# Designing a minibinder against a CarD family regulator

The target is a CarD family transcriptional regulator from Myxococcota, possibly a single domain of it. The binding site spans strands, helices and the loops between them.

Target sequence: MLRVLGKDMTLMVPMSNADSVGLRNLITNEQVEEVYEVLRKRGEKISTATWNRRHREYMDKIRTGSLAKIATVLRDLYLLRGDKDLSYGERNMLETARALLIQELALVKEKTEDEVEKEIEAMFT

Starting binder, 88 residues: SKKFIPIHIFVTGEFFEENKEKFEKAFKRIEDETKKTVGKENVKGPELLPLLDEKGKVGEYLYDFAIIKNFEKAEKVIDFAVKELKKI

The predicted pose of the binder on its target:
């Protein structure tokens, strides 16, 4: 659900699957497993586009509130971090995607955010 | 596994900074009304996250909270939040 409040504000209630019409069952176990499958996936290449284009694409995914799309952003940036030092903007994007993902995963998994963060970090070390 | 309704409020960085006190008051009212409406144990957050633009400046702020139970009351919470934010 999207409520545009003017050019400077938007309220969004993210929908996470096909059953998200209305306010029921927005996050499921299947979606949590989908997120972890995204994070584990290797062999896909990060776009070679400019930072301006990558930033827009990442922000579009984050704005959807889709955990799978946010996980794609996080995976891309964690993998890039393995190849080079991230810029300030890239680090902030990684931290944002991670915070959003951990927050929701910790709730569904009934774990602390610290525990979930350690699980995710371990996937990229 | 738990079910929940995340609520995301995006505000441009410039508009937030120009109206910071108004936003702080509005967010407090939204938090208080949400907790009253669904029960304080049934609210996750809130958090306020800065989202940088491609130049490293804050392009937007994301105010993020979630409703964990009493989902039939979520529309009331959303309508209240919209009403409060429109006053700014």

All structures here are generated by a model, and the effects on binding are predicted from them rather than measured. Every replacement is in the binder, and each mutant is built from and compared with the best design so far, called the reference.

## 1. Phe15 and Asp64

We model phenylalanine 15 to tryptophan with aspartate 64 to leucine, and the pair appears to impair predicted binding severely. In the reference, helical Phe15 lies against target Asp8 and Met9, and Asp64, on the third strand, hydrogen-bonds to target Gln103. Added bulk or the lost bond could matter, but the mutant cannot be placed reliably.

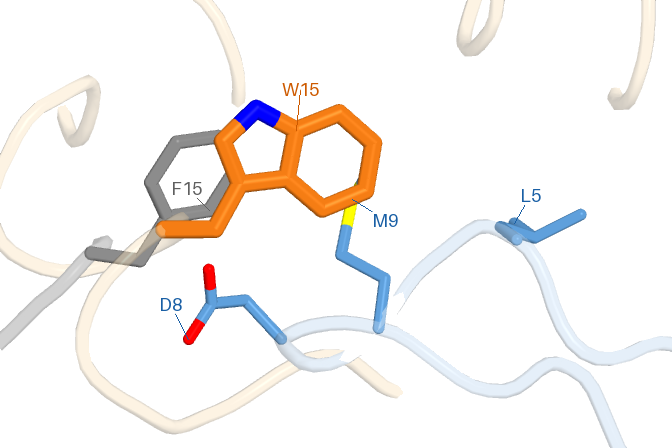
Phenylalanine 15 to tryptophan, overlaid on the reference pose near target Asp8 and Met9, with the old side chain gray, the new one orange and target residues blue. The close-ups each come from a single predicted structure, whose polar contacts are dashed; the text counts only contacts that most of the models share.

## 2. Ser1 and Thr12

Serine 1 to alanine and threonine 12 to histidine make little predicted difference to affinity. Ala1 reaches target Asn29. On the first strand, His12 keeps threonine's hydrogen bonds to target Asp8, including the backbone pairing, which may explain the tolerance. The reference stands.

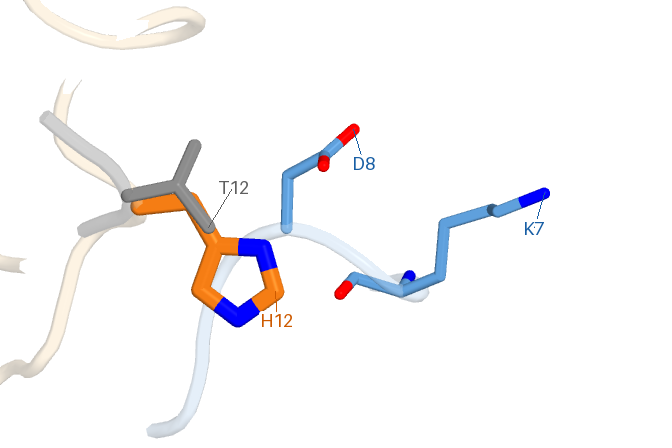
Threonine 12 to histidine beside target Lys7 and Asp8.

## 3. His8 and Glu54

The form with histidine 8 to serine and glutamate 54 to proline is predicted to perform worse than the reference. His8 pairs with the backbone of target Met12 and rests against Met12 and Pro14. The loop residue Glu54 meets target Trp51, Asn52 and His55. The mutant's placement is uncertain, so neither replacement can be singled out.

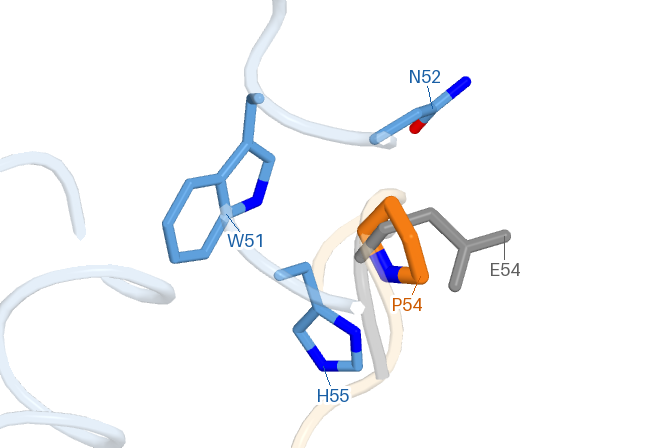
Glutamate 54 to proline near target Trp51, Asn52 and His55.

## 4. Leu52 and Asp53

The binder is changed by leucine 52 to serine and aspartate 53 to serine, and weaker predicted binding follows. Leu52, on the second strand, covers target Tyr88 and Asn92, whereas Asp53 only grazes target His55. Losing leucine's nonpolar surface is a plausible cause, though no dependable pose is available to check.

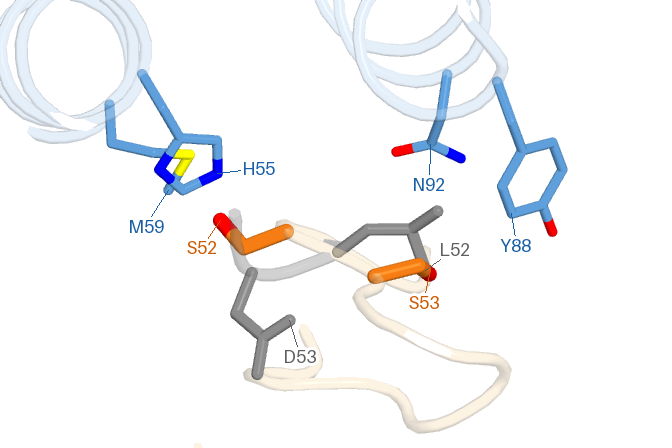
Leucine 52 and aspartate 53 to serine, overlaid on the reference pose near target His55, Tyr88 and Asn92.

## 5. Lys3, Val11, Asp64 and Glu75

With lysine 3 to glutamate, valine 11 to alanine, aspartate 64 to glutamate and glutamate 75 to alanine, the predicted hold is about unchanged. Position 3 leaves target Asn25, Ala11 loosens contact with target Met9, and Glu64 approaches the like-charged target Glu104. Binder Lys2 gains a backbone bond to target Val108, perhaps compensating. We keep the reference.

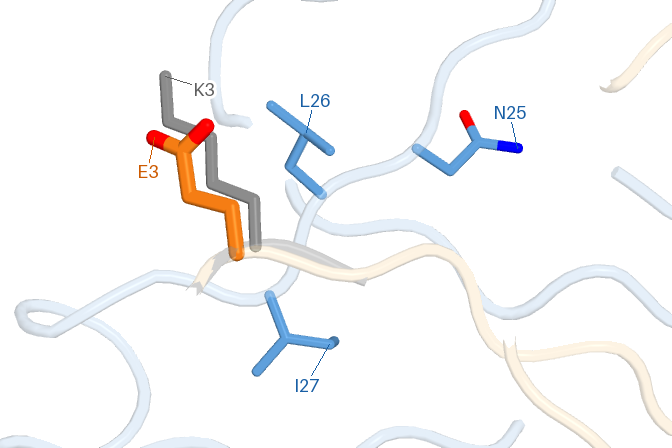
Lysine 3 to glutamate near target Asn25, Leu26 and Ile27.

## 6. Lys3, Thr12, Gly56 and Glu60

The sequence containing lysine 3 to glutamate, threonine 12 to phenylalanine, glycine 56 to alanine and glutamate 60 to arginine is predicted to bind far more loosely. Arg60 replaces a salt bridge to target Arg63 with a like charge, and Phe12 has no polar side chain for target Asp8. Both are suspects, but the pose is unresolved.

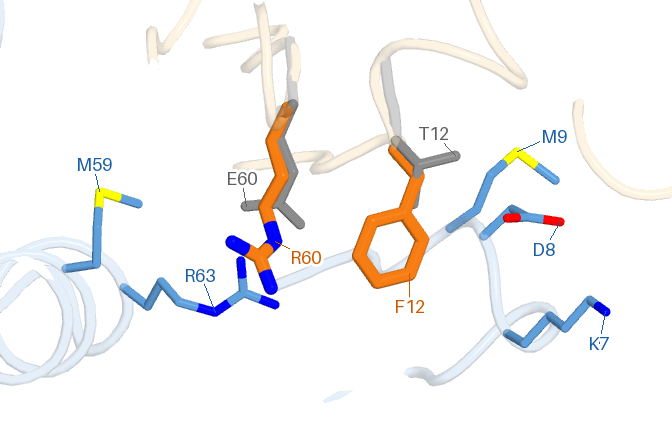
Threonine 12 to phenylalanine and glutamate 60 to arginine, overlaid on the reference pose near target Asp8 and Arg63.

## 7. Phe4 and Glu47

We model phenylalanine 4 to isoleucine with glutamate 47 to asparagine, and the pair appears to enhance predicted binding. In the N-terminal loop, Ile4 retains contact with target Glu104 and Leu107, adds Val108, and pairs with the backbone of target Ile27. Asn47 removes a negative charge near target Glu113 and hydrogen-bonds to target Gln103. Better fit and less repulsion may both help. This mutant becomes the reference.

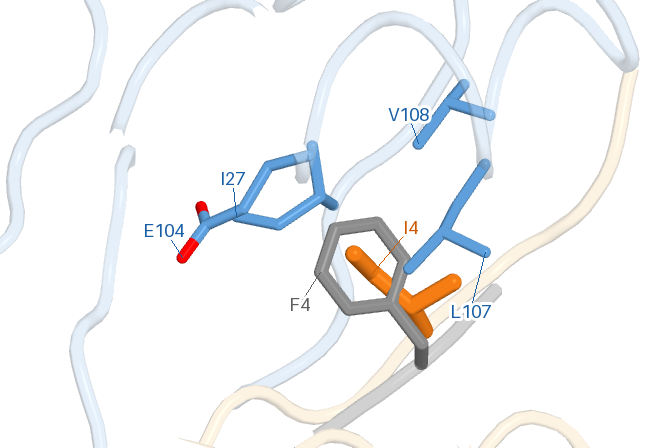
Phenylalanine 4 to isoleucine among target Ile27, Glu104, Leu107 and Val108.

## 8. Ile9 and Leu52

Isoleucine 9 to leucine and leucine 52 to glutamate bring a predicted loss of affinity. Position 9 still touches target Leu11. Glu52 keeps target Tyr88 but loses Asn92 and the backbone bond to His55, and the binder shifts. A charged group seems a poor substitute for leucine here.

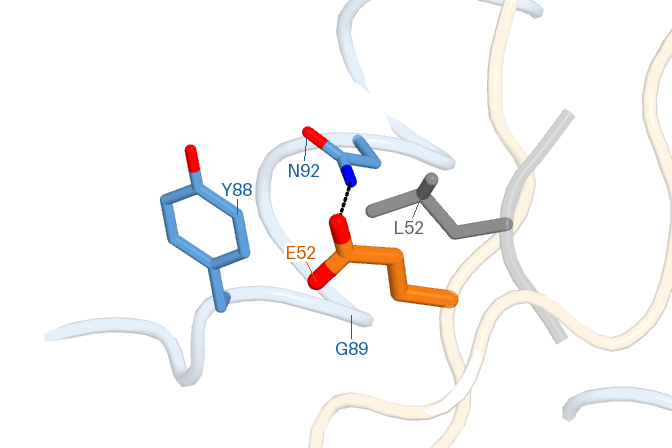
Leucine 52 to glutamate beside target Tyr88 and Asn92.

## 9. Ile5, Phe15, Leu49 and Leu62

The form with isoleucine 5 to valine, phenylalanine 15 to tyrosine, leucine 49 to methionine and leucine 62 to phenylalanine is predicted to perform worse. Val5 moves from target Asn25 and Leu26 to Val21 and Leu23, Tyr15 loses target Met9, and Met49 and Phe62 reach target Thr96. The pose shifts and the N-terminus releases target Val108, so even conservative replacements may together disturb the fit.

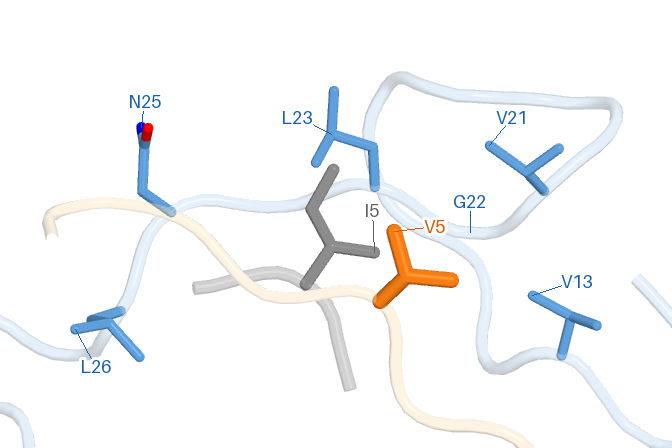
Isoleucine 5 to valine near target Val21, Leu23, Asn25 and Leu26.

## 10. Ile4 and Glu54

The binder is changed by isoleucine 4 to tyrosine and glutamate 54 to leucine, and predicted binding suffers. Tyr4 gains a hydrogen bond to target Glu104 but loses the backbone pairing with target Ile27. Leu54 stays beside target Trp51 without its former backbone bond. The lost bonds may outweigh the new one.

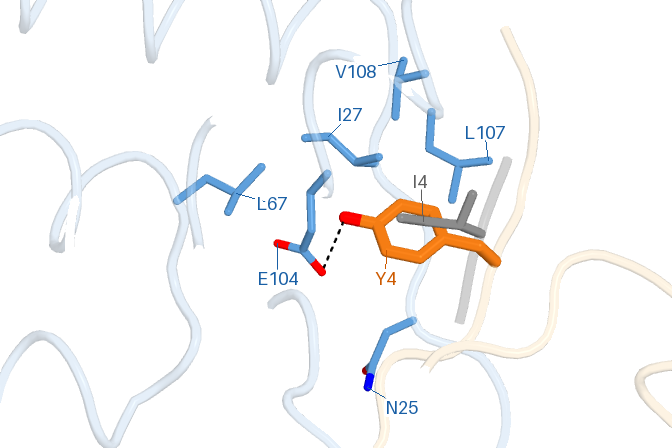
Isoleucine 4 to tyrosine among target Ile27, Glu104, Leu107 and Val108.

## 11. Glu54 and Asp64

With glutamate 54 to proline and aspartate 64 to arginine, the predicted hold is stronger. Pro54 preserves glutamate's contacts. Asp64 only brushed the target, but the longer Arg64 hydrogen-bonds to target Gln103 and the backbone of Ala99 and Leu100, making it the likelier contributor. Both replacements enter the reference. Proline's acceptance here turns suspicion in mutant 3 toward Ser8.

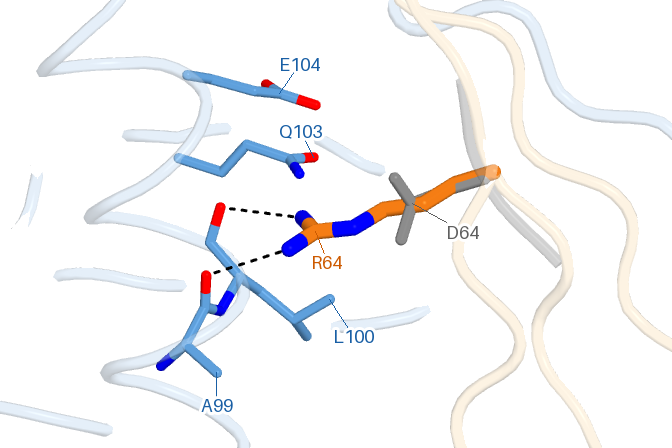
Aspartate 64 to arginine beside target Ala99, Leu100, Gln103 and Glu104.

## 12. Leu52, Asp53, Glu75 and Ala81

The sequence containing leucine 52 to arginine, aspartate 53 to serine, glutamate 75 to lysine and alanine 81 to leucine is predicted to bind much more loosely. Yet Arg52 adds hydrogen bonds to target Tyr88 and Asn92, and Leu81 settles against target Leu11. These gains do not explain the result, though binder Lys2 loses its backbone bond to target Val108.

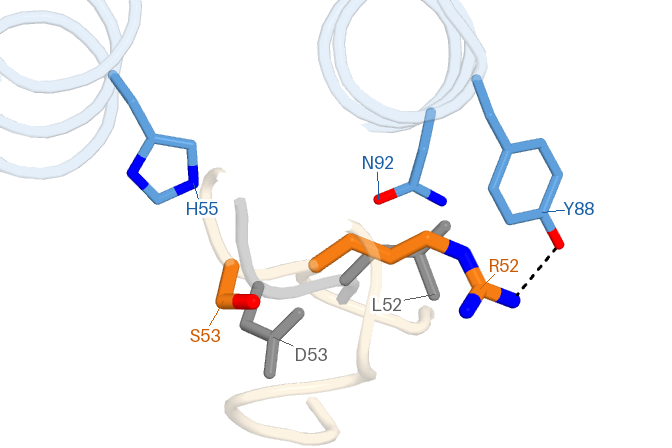
Leucine 52 to arginine and aspartate 53 to serine near target His55, Tyr88 and Asn92.

## 13. Lys2, Ile4, Leu52 and Pro54

We model lysine 2 to leucine, isoleucine 4 to methionine, leucine 52 to lysine and proline 54 to serine, and they appear to impair predicted binding greatly. The backbone partners of positions 2 and 4 switch from target Val108 and Ile27 to Leu26 and Arg24. New hydrogen bonds from Lys52 and Ser54 apparently cannot offset this rearrangement.

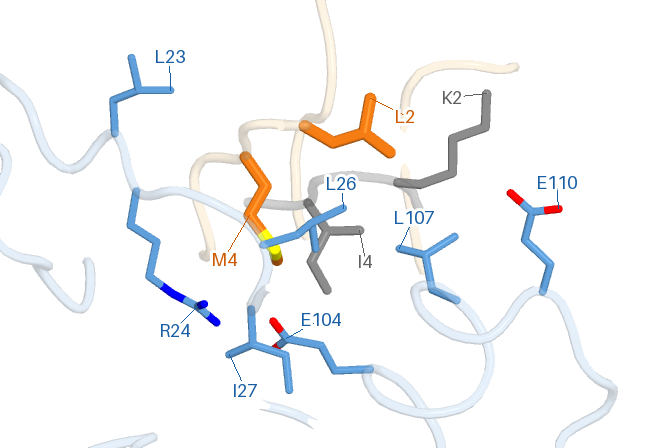
Isoleucine 4 to methionine and lysine 2 to leucine near target Arg24, Leu26, Ile27 and Glu110.

## 14. Ile5 and Ala66

Isoleucine 5 to asparagine and alanine 66 to isoleucine bring a predicted gain in affinity. Asn5 keeps target Leu26 but loses Asn25. On the third strand, Ile66 lies against target Gln103 and Leu107, probably filling space alanine left empty. Binder Arg64 also gains a salt bridge to target Glu104. This is the new reference.

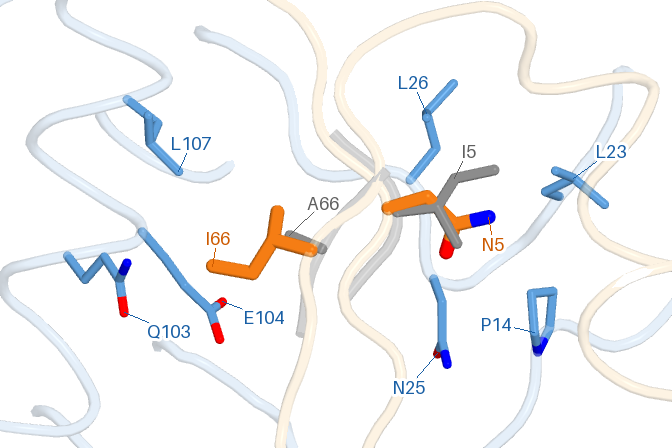
Isoleucine 5 to asparagine and alanine 66 to isoleucine near target Leu26, Gln103 and Leu107.

## 15. Asn5 and Lys86

The form with asparagine 5 to leucine and lysine 86 to glutamate is predicted to perform worse than the reference. Binder Leu5 adds contacts with target Val13 and Leu23, while Glu86 only skims the target's Leu5. The contacts offer no clear explanation.

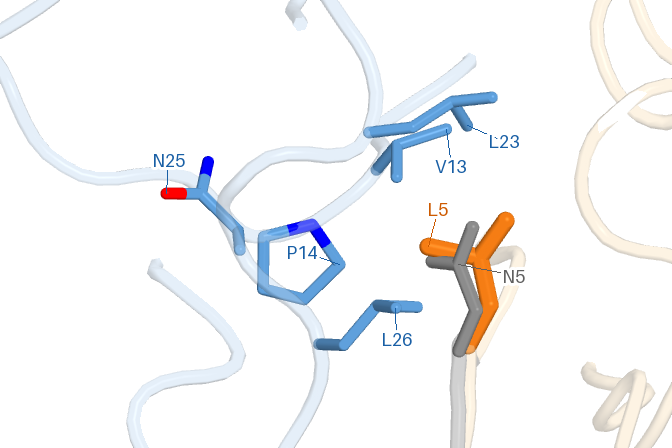
Asparagine 5 to leucine near target Val13, Leu23 and Leu26.

## 16. Phe23 and Lys83

The binder is changed by phenylalanine 23 to isoleucine and lysine 83 to glutamate, and predicted binding falls sharply. From the first helix, Phe23 reaches target Met9, a contact the shorter isoleucine loses. Position 83 has no lasting target contact in either form, so the missing ring is the more visible suspect.

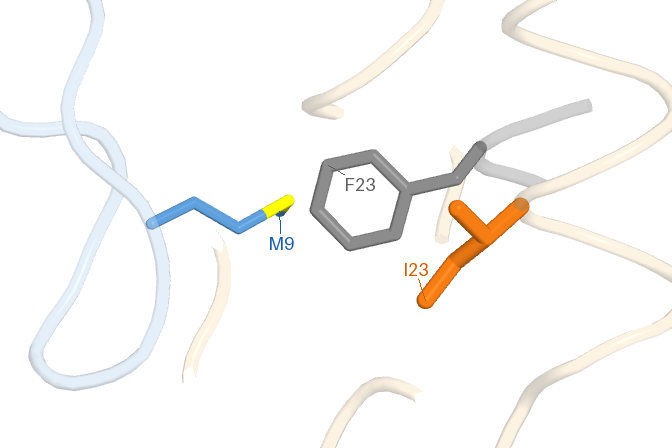
Phenylalanine 23 to isoleucine beside target Met9.

## 17. Asn5, Pro6, Lys25 and Leu49

With asparagine 5 to leucine, proline 6 to serine, lysine 25 to glutamate and leucine 49 to isoleucine, the predicted hold is stronger. Binder Leu5 touches target Val13, Asn25 and Leu26, and Ser6 trades proline's packing for a hydrogen bond to target Glu104. Positions 25 and 49 make little or no contact. All four enter the reference. Since mutant 15 also carries this leucine, its effect seems to depend on the accompanying replacements.

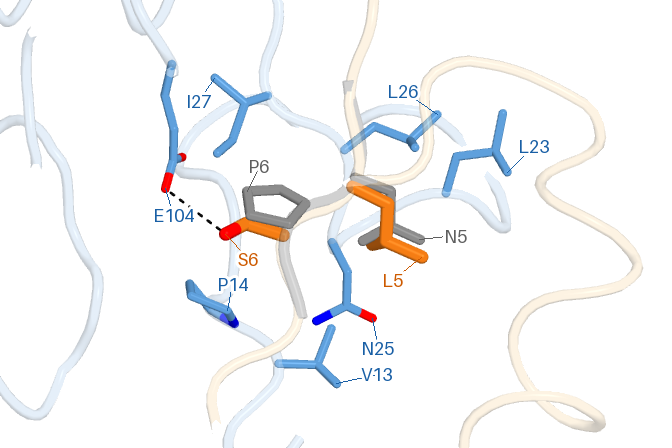
Proline 6 to serine and asparagine 5 to leucine near target Val13, Leu26 and Glu104.

## 18. Ile49 and Ile78

The sequence containing isoleucine 49 to leucine and isoleucine 78 to leucine is predicted to bind far more loosely. Leu49 gains contact with target Ala99 and Leu100. On the second helix, Leu78 keeps target Val13 but exchanges Met1 for Leu11, and binder Lys2 loses its bond to target Val108. Earlier references carried Leu49, so branching at position 78 may matter more.

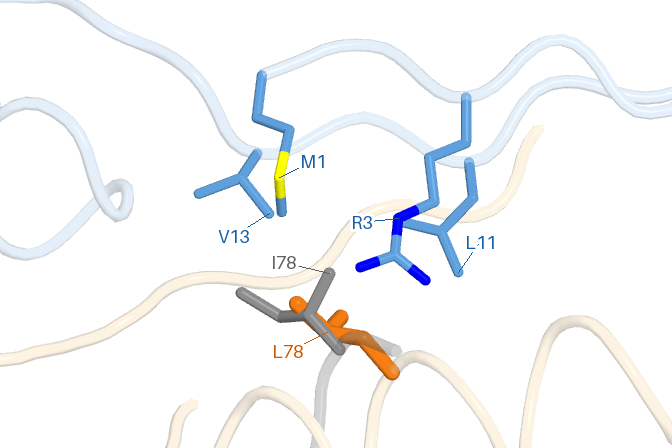
Isoleucine 78 to leucine near target Met1, Leu11 and Val13.

## What this target wants from a binder

The best design is mutant 17, which inherits from mutants 7, 11 and 14. It has a confidently modeled interface and is predicted to bind far better than the start.

Final sequence: SKKILSIHIFVTGEFFEENKEKFEEAFKRIEDETKKTVGKENVKGPNLIPLLDPKGKVGEYLYRFIIIKNFEKAEKVIDFAVKELKKI

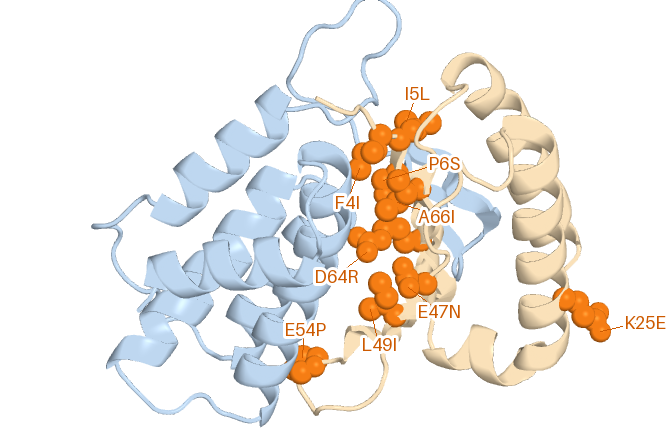
The final complex, with the target pale blue, the binder pale orange and side chains that differ from the start as orange spheres.

Replacements always came in groups, so individual preferences remain inferences. The predictions favor a binder strand whose His8, Phe10 and Thr12 pair with the backbone of target Met12, Thr10 and Asp8. Around it, they favor keeping binder Phe23 against target Met9, and binder Ile78 against target Met1 and Val13.

At the N-terminus, the favored designs pair binder Lys2 with target Val108, and a compact, branched Ile4 with target Ile27. Along the target's helices, they use nonpolar side chains at binder positions 52 and 66, an acid at 60 for target Arg63, and a long basic side chain at 64 for target Gln103 and Glu104.

The predictions argue against polar or charged residues at binder position 52, reversing the charge at 60, and replacements that displace the N-terminus. Extra hydrogen bonds alone do not ensure better predicted binding.